# Side-chain edits in a nanobody against an Arthrobacter ABM domain-containing protein

The target is an ABM domain-containing protein from Arthrobacter.

Target sequence: MRSSCWSDVPLPRKKPKLILEHATLTIRPDGHEAFLAAFPQIRAHLVASRGCRSVDLYPSVDREDVYLLRVAWDTLEDHTEVFPGSEHGRAVLAELQDHVQSLDIVHFGGVPVSTSA

Starting nanobody, numbered sequentially along the chain: QLQLVESGGGLVQAGGSMRLSCAASGTISGYVMGWHRQAPGKQRELVAKILFFTPSYDDSVKGRFTISRDNTKNTVYLQMNSLKVEDTAVYYCAARNIYGSNIRYWGQGTQVTVSS

In silico complex, binder last:
């Protein structure tokens, strides 16, 4: 048993586990200008949220009513547990609910699949 | 934990109407709210759900049932019109966090019985 020897050595710093949120937003008909006008507020709240690393919004090139909101998080729990209960999460939902017709979210790990086999 | 309590069920004649309510113990604005039903001997099935303003319905109830929500009262409703005997079931309120994929919270259910 060697537990005492290891207590004096700092463990290597673990890198945060990166999680990529891909939220597909379908915008209400005739709501695109209002949504884009509201997005700076949505971005500000996301950027201020615990664990948020980046926020990007992309229009779909083949579906006129669709955007991809791409948010990088330190952990899945920062998005799925902490954010919804925070002031920032509530503010984002309040902004989204007037513009967004549907929302589909998938989370991905941030480490690319290796191409070496 | 979010608690859900359904009310408004009971006995109704075929062709009649009924409104179910689901009172939540806390804020529902961050949830996809839904109604499921379970007839005797069958699996529980989704009837309707609502994300923000957008309802979605099972084909068997489309045009007859309307889901709605009041976030200021933390309440979800199911208006059921043109009821049929096959609508007889226990109706359950459900809540799923909009960021997750699984149903997280369930009510205890309310019985709806449609007589011919």
């Amino acid at each position: 048993m060697r537990s005492s020897c290891w207590s004096d050595v700092p463990l290597p710093r673990k890198k945060p586990k990166l999680i990529l949120e891909h939220a597909t937003l379908t915008i209400r008909p005739d709501g695109h200008e209002a949504f884009l006008a509201a997005f700076p507020q949505i971005r500000a709240h996301l950027v201020a949220s615990r664990g948020c690393r980046s926020v990007d919004l992309y229009p779909s090139v083949d579906r006129e009513d669709v955007y991809l909101l791409r948010v990088a998080w330190d952990t899945l729990e920062d998005h799925t547990e902490v954010f919804p209960g925070s002031e920032h999460g509530r503010a984002v939902l309040a902004e989204l609910q007037d513009h967004v017709q549907s929302l589909d979210i998938v989370h991905f790990g941030g480490v690319p699949v290796s191409t070496s086999a | 934990q979010l608690q859900l309590v359904e009310s408004g069920g009971g006995l109704v004649q075929a062709g009649g109407s009924m409104r179910l309510s689901c009172a939540a113990s806390g804020t529902i604005s961050g949830y996809v709210m839904g109604w499921h039903r379970q007839a005797p001997g069958k699996q529980r099935e989704l009837v309707a759900k609502i994300l923000f303003f957008t309802p979605s319905y099972d084909d068997s109830v489309k045009g007859r049932f309307t889901i709605s929500r009041d976030n200021t009262k933390n309440t979800v409703y199911l208006q059921m019109n043109s009821l049929k005997v096959e609508d007889t079931a226990v109706y359950y309120c459900a809540a799923r966090n909009i960021y997750g994929s699984n149903i997280r919270y369930w009510g205890q259910g309310t019985q709806v019985t449609v007589s011919s």

All structures and changes in binding described here are computational predictions, not measurements.

1. The first edit is F to N at binder position 52, in CDR2. The phenylalanine rests against L93, L96, Q97, V100 and L103 of the target. The predicted effect is strongly negative, and the starting design remains the incumbent, the best design so far. The variant cannot be placed on the target with confidence. A small polar amide is probably a poor substitute for a ring on this largely hydrophobic patch.

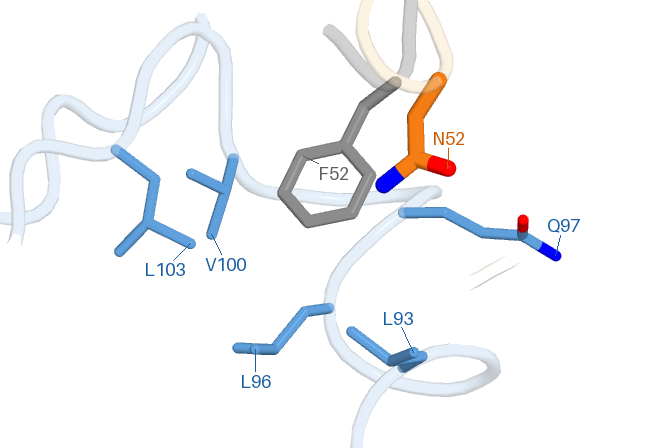
F to N at position 52, overlaid on the incumbent's pose, with the old side chain gray, the new one orange and target L93, L96, Q97, V100 and L103 blue. These views use one predicted model apiece and draw its polar contacts as dashes; the discussion ignores those that don't recur across predictions.

2. This step changes T to S at position 54, in CDR2. The threonine lies against target Q101 and hydrogen bonds to its backbone. The score is essentially unchanged, and the incumbent stays. Serine keeps both interactions, although binder Y99 loses contact with target I105. The methyl group of threonine seems to contribute little.

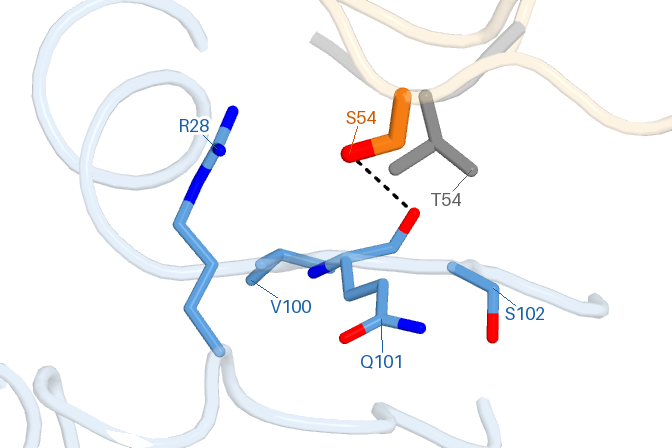
T to S at position 54, with target R28, V100, Q101 and S102.

3. Two edits come together: F to Y at position 52 and I to W at position 98, in CDR3. Binder F52 covers the hydrophobic patch, and I98 shares target L93 and L103 with it. The variant is far inferior by the score, and neither edit is kept. No reliable binding geometry emerges. Burying a hydroxyl or accommodating a bulky indole could each be costly, but their effects cannot be separated.

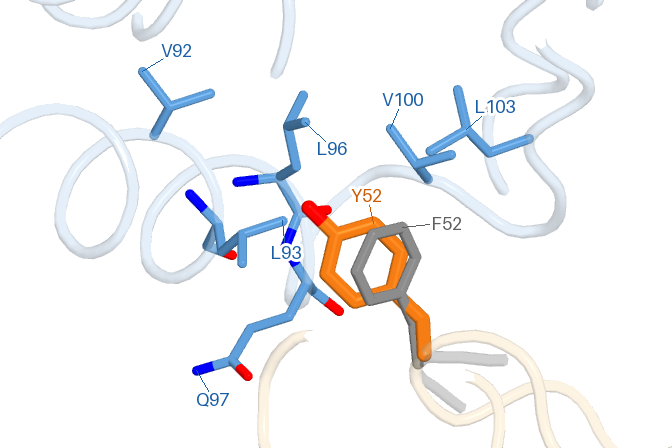
F to Y at position 52, overlaid on the incumbent's pose, with target V92, L93, L96, Q97, V100 and L103.

4. Next is F to M at position 52, replacing the ring that meets target L93, L96, Q97, V100 and L103. The edit is computed to be unfavorable and is dropped. The placement of this variant is uncertain. Methionine is hydrophobic but flexible, and with the rest of the binder as it stands, it may not hold the loop against the target.

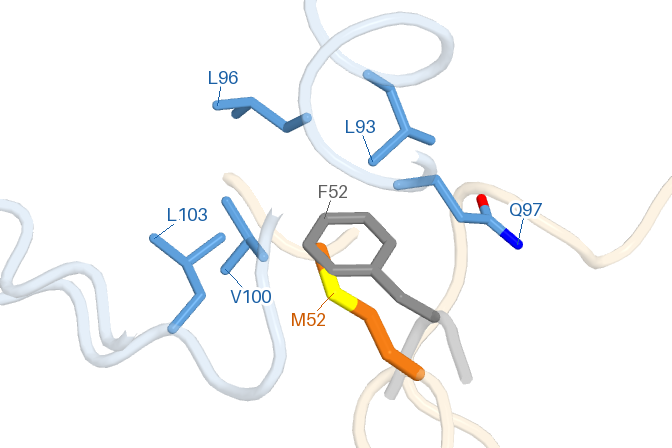
F to M at position 52, with target L93, L96, Q97, V100 and L103.

5. The edit is F to K at position 53, in CDR2, where the ring contacts target R28 and Q97. The variant is a better predicted binder and becomes the incumbent. The lysine has no persistent partner, while binder I98 loses target L93 and binder Y99 loses target I105, so the contacts do not explain the gain. A charged side chain may simply suit this polar edge, near target D98.

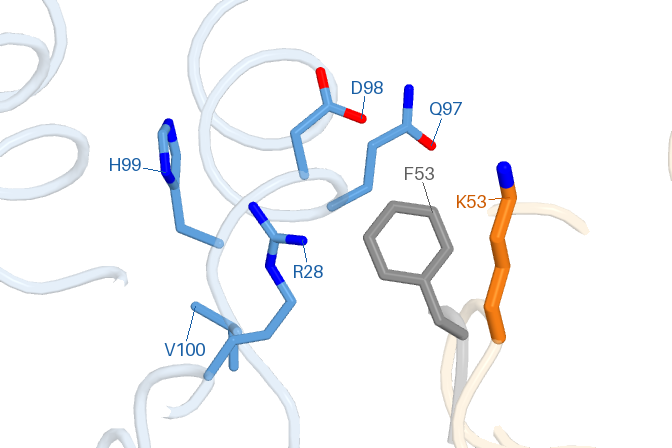
F to K at position 53, with target R28, Q97, D98, H99 and V100.

6. This step combines I to Y at position 98 with G to F at position 100, both in CDR3. The isoleucine sits against target L103, and the glycine only grazes target I105. The result is a large predicted loss, and both edits are discarded. The model finds no dependable arrangement of the complex. Aromatic rings on both sides of binder Y99 may crowd the loop, though neither edit can be blamed alone.

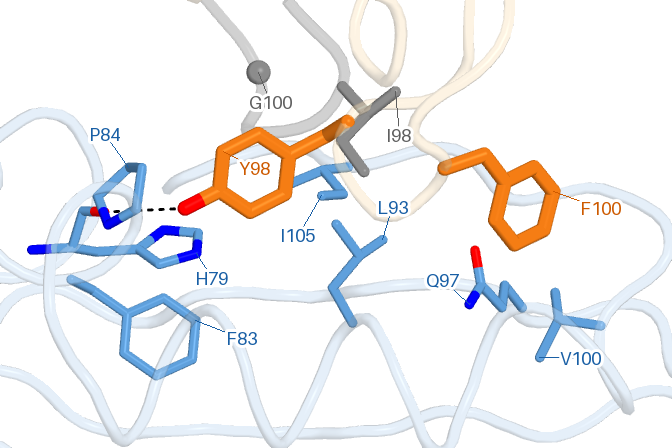
I to Y at position 98 and G to F at position 100, with target H79, F83, P84, L93 and I105.

7. The edit is F to Q at position 52, whose ring now touches target L93, Q97 and V100. The variant is a much poorer predicted binder, so the incumbent stands. Its contacts cannot be assigned with confidence. Glutamine reaches farther than asparagine yet also fares badly, which suggests that extra length does not make up for a polar amide.

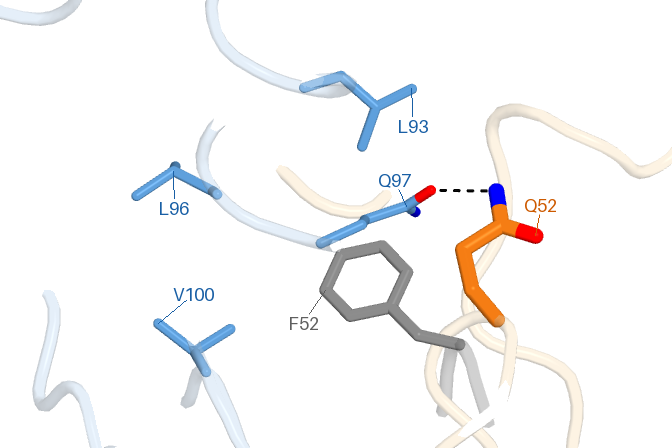
F to Q at position 52, with target L93, L96, Q97 and V100.

8. Here the edit is F to T at position 52, replacing the same ring against target L93, Q97 and V100. It is computed to be highly unfavorable and is not kept. Again there is no trustworthy placement. Threonine is short, branched and partly polar, so it probably leaves much of the patch uncovered.

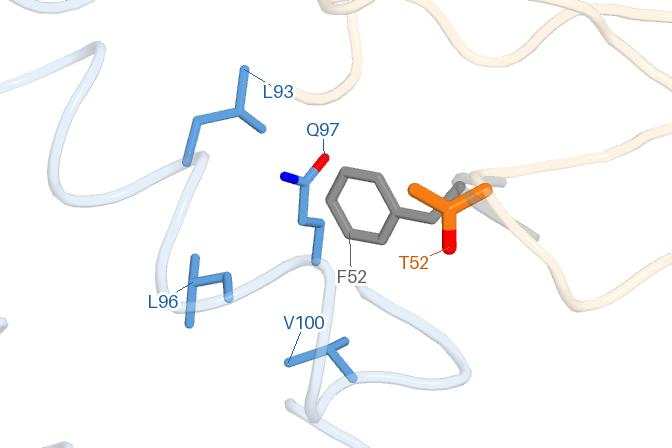
F to T at position 52, overlaid on the incumbent's pose, with target L93, L96, Q97 and V100.

9. In CDR1, the edit is G to Y at position 30. The glycine makes only a glancing contact with target L93. The predicted effect is positive, and Y30 joins K53 in the incumbent. The tyrosine lies against target P84 and L93. Aromatic rings pair well with proline and leucine, so the gain plausibly comes from covering nonpolar surface that glycine cannot reach.

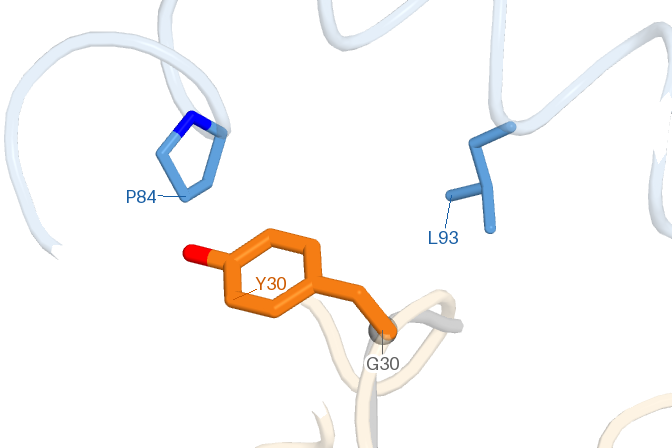
G to Y at position 30, with target P84 and L93.

10. The next edit, Y to F at position 30, removes the hydroxyl from the ring that contacts target P84 and L93. The variant is about level by the score, and tyrosine is retained. Phenylalanine only brushes those residues. Apparently neither the hydroxyl nor especially close packing is needed when a ring is present.

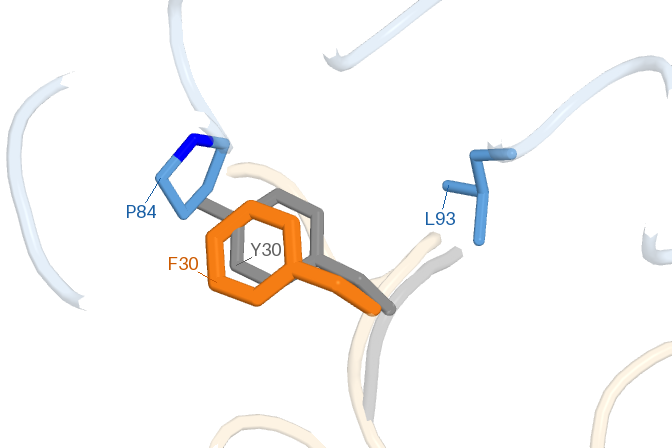
Y to F at position 30, with target P84 and L93.

11. This step changes Y to W at position 99, in CDR3, where the tyrosine meets target H79, F83 and P84. The predicted effect is neutral, and the incumbent stays. Tryptophan keeps these partners and adds target L96 and I105. Hydrogen bonds appear from binder T54 to target R28 and from binder N97 to the backbone of target T80, while binder F52 loses target L103. The site seems to accept a larger ring, but more contacts need not mean better predicted binding.

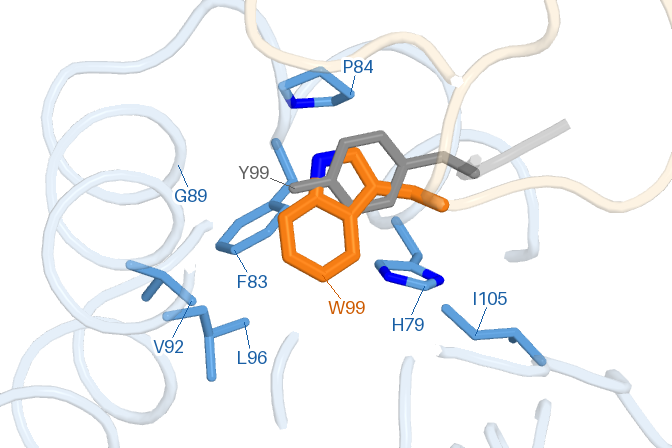
Y to W at position 99, with target H79, F83, P84, L96 and I105.

12. The edit is L to W at position 51, in CDR2. The leucine rests on S102 and L103, in a strand of the target. The variant is far inferior by the score and is set aside. Tryptophan retains only L103; binder F52 also loses target V100 and L103, and binder T54 no longer packs against target Q101. The indole probably pushes its neighbors away from the strand.

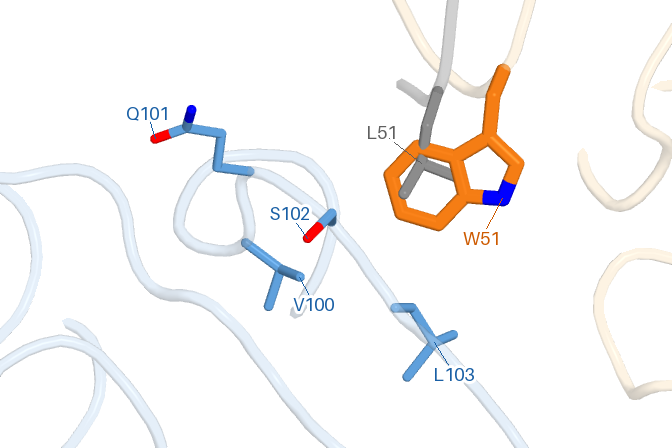
L to W at position 51, with target V100, Q101, S102 and L103.

13. Next comes L to F at position 51, again replacing the leucine on target S102 and L103. The result is a predicted loss, and leucine stays. Phenylalanine spans target V100 through L103, and binder N97 gains a hydrogen bond to the backbone of target T80. However, binder F52 and T54 lose the same contacts as in step 12. The penalty appears to grow with bulk at this position.

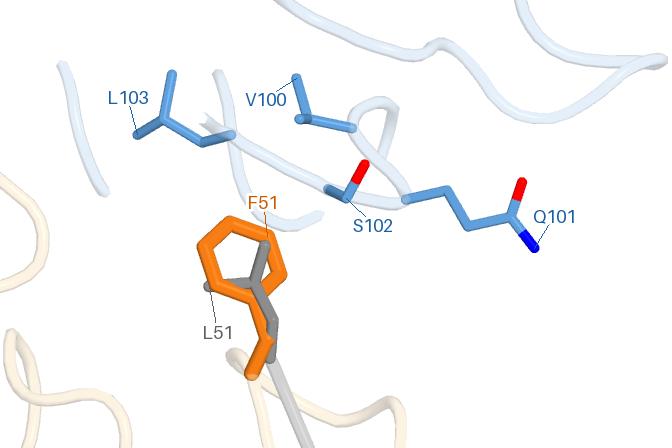
L to F at position 51, with target V100, Q101, S102 and L103.

14. The edit is Y to H at position 99, where the tyrosine contacts target H79, F83 and P84. The predicted effect is strongly negative, and the edit is dropped. Histidine keeps those contacts, adds target I105 and hydrogen bonds to target H79. Elsewhere, binder Y30 gains target R90 and binder F52 loses target L103. These contacts hardly explain so large a loss; perhaps the smaller, more polar ring is costlier to remove from water.

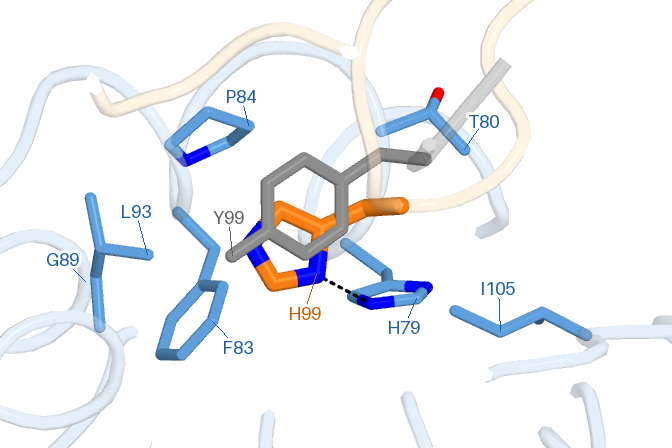
Y to H at position 99, with target H79, T80, F83, P84 and I105.

15. This step changes I to K at position 98, whose isoleucine touches target L103. The variant is a much poorer predicted binder, and the incumbent holds. No convincing bound arrangement is found. Position 98 faces hydrophobic surface, where a lysine would probably shed water without finding a compensating charge.

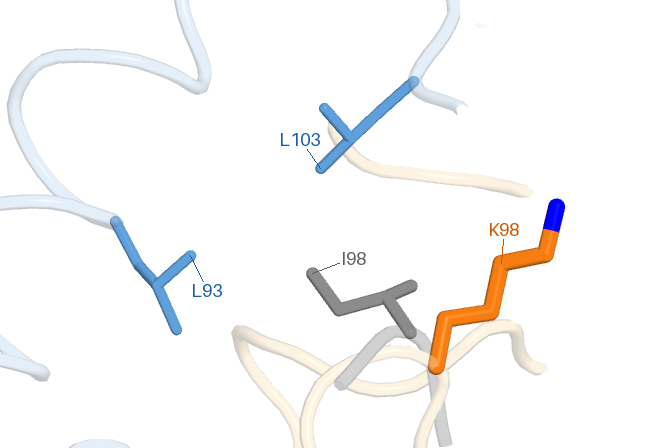
I to K at position 98, with target L93 and L103.

16. The edit is F to M at position 52, now in a binder carrying Y30 and K53. The ring contacts target L93, Q97, V100 and L103. The variant is superior by the score and becomes the incumbent. Methionine lies against target L93, L96, Q97 and V100; binder T54 gains a hydrogen bond to target R28, and binder Y30 loses target L93. The same edit is unfavorable in step 4, so its value depends on Y30, K53 or both. A flexible chain may fit the patch well once other residues steady the binder.

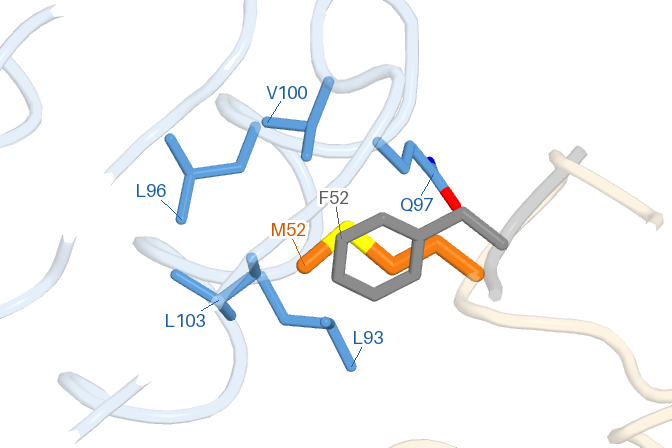
F to M at position 52, with target L93, L96, Q97, V100 and L103.

17. Next is Y to P at position 30, where the tyrosine now rests on target P84. The edit is computed to be unfavorable and is not carried forward. Proline also contacts P84, so no lost partner accounts for the result. It may cover less surface or constrain the CDR1 backbone.

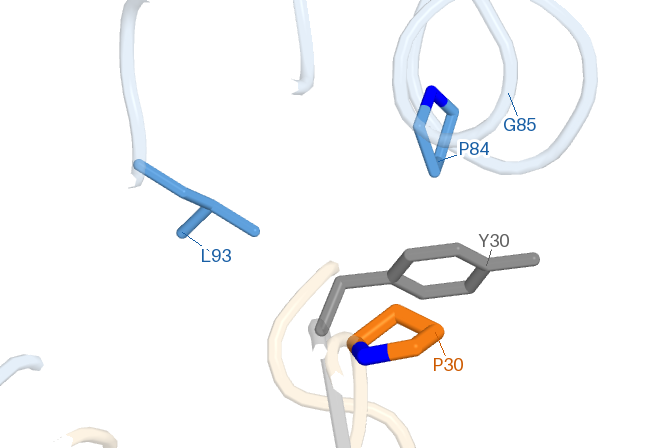
Y to P at position 30, with target P84, G85 and L93.

18. The edit Y to G at position 30 puts the starting residue in place of the ring on target P84. The result is a large predicted loss, and tyrosine stays. Glycine loses P84 and only skims target L93. This supports the inference from step 9 that a ring here covers useful surface.

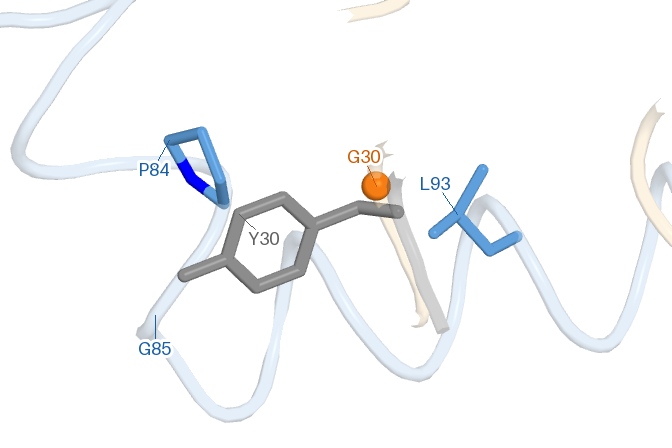
Y to G at position 30, with target P84, G85 and L93.

19. This step pairs T to A at position 54 with G to L at position 100. The threonine touches target Q101 and hydrogen bonds to target R28 and the backbone of target V100; the glycine scarcely reaches target T80. The pair brings a predicted gain, and both edits enter the incumbent. Alanine keeps the Q101 contact without the hydrogen bonds, and leucine settles against T80. Added packing may outweigh the lost bonds, but neither edit is tested alone.

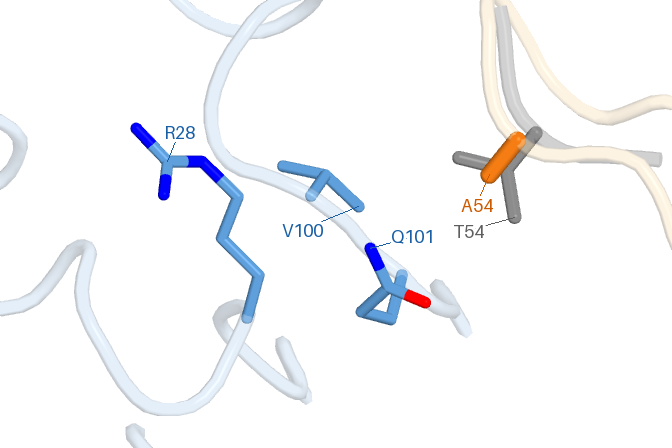
T to A at position 54, with target R28, V100 and Q101.

The best design overall carries Y30, M52, K53, A54 and L100. It is a far better predicted binder than the start, and its interface is modelled with confidence.

Final sequence: QLQLVESGGGLVQAGGSMRLSCAASGTISYYVMGWHRQAPGKQRELVAKILMKAPSYDDSVKGRFTISRDNTKNTVYLQMNSLKVEDTAVYYCAARNIYLSNIRYWGQGTQVTVSS

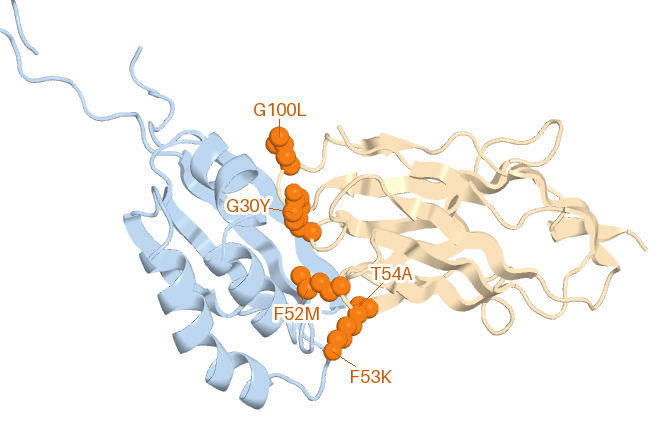
The final complex, with the target pale blue, the binder pale orange and side chains that differ from the start as orange spheres.

The predictions favor a binder with a hydrophobic center. Position 52 needs a sizable nonpolar side chain against target L93, L96 and Q97: phenylalanine in the starting context, methionine once Y30 and K53 are present. Leucine at 51 suits target S102 and L103, and isoleucine at 98 also covers L103. Aromatic rings are preferred around target P84, with tyrosine or phenylalanine at 30 and tyrosine or tryptophan at 99, which also meets target H79 and F83.

At the edges, the predictions favor lysine at 53, which in the final model touches target Q97 and forms a salt bridge with target D98. Alanine at 54 and leucine at 100 are favored as a pair, against target Q101 and T80. The substitutions to avoid, by the score, are polar residues at 52, bulky aromatics at 51, lysine at 98, histidine at 99, and glycine or proline at 30. Aromatics at 98 are also suspect, although they appear only alongside other edits.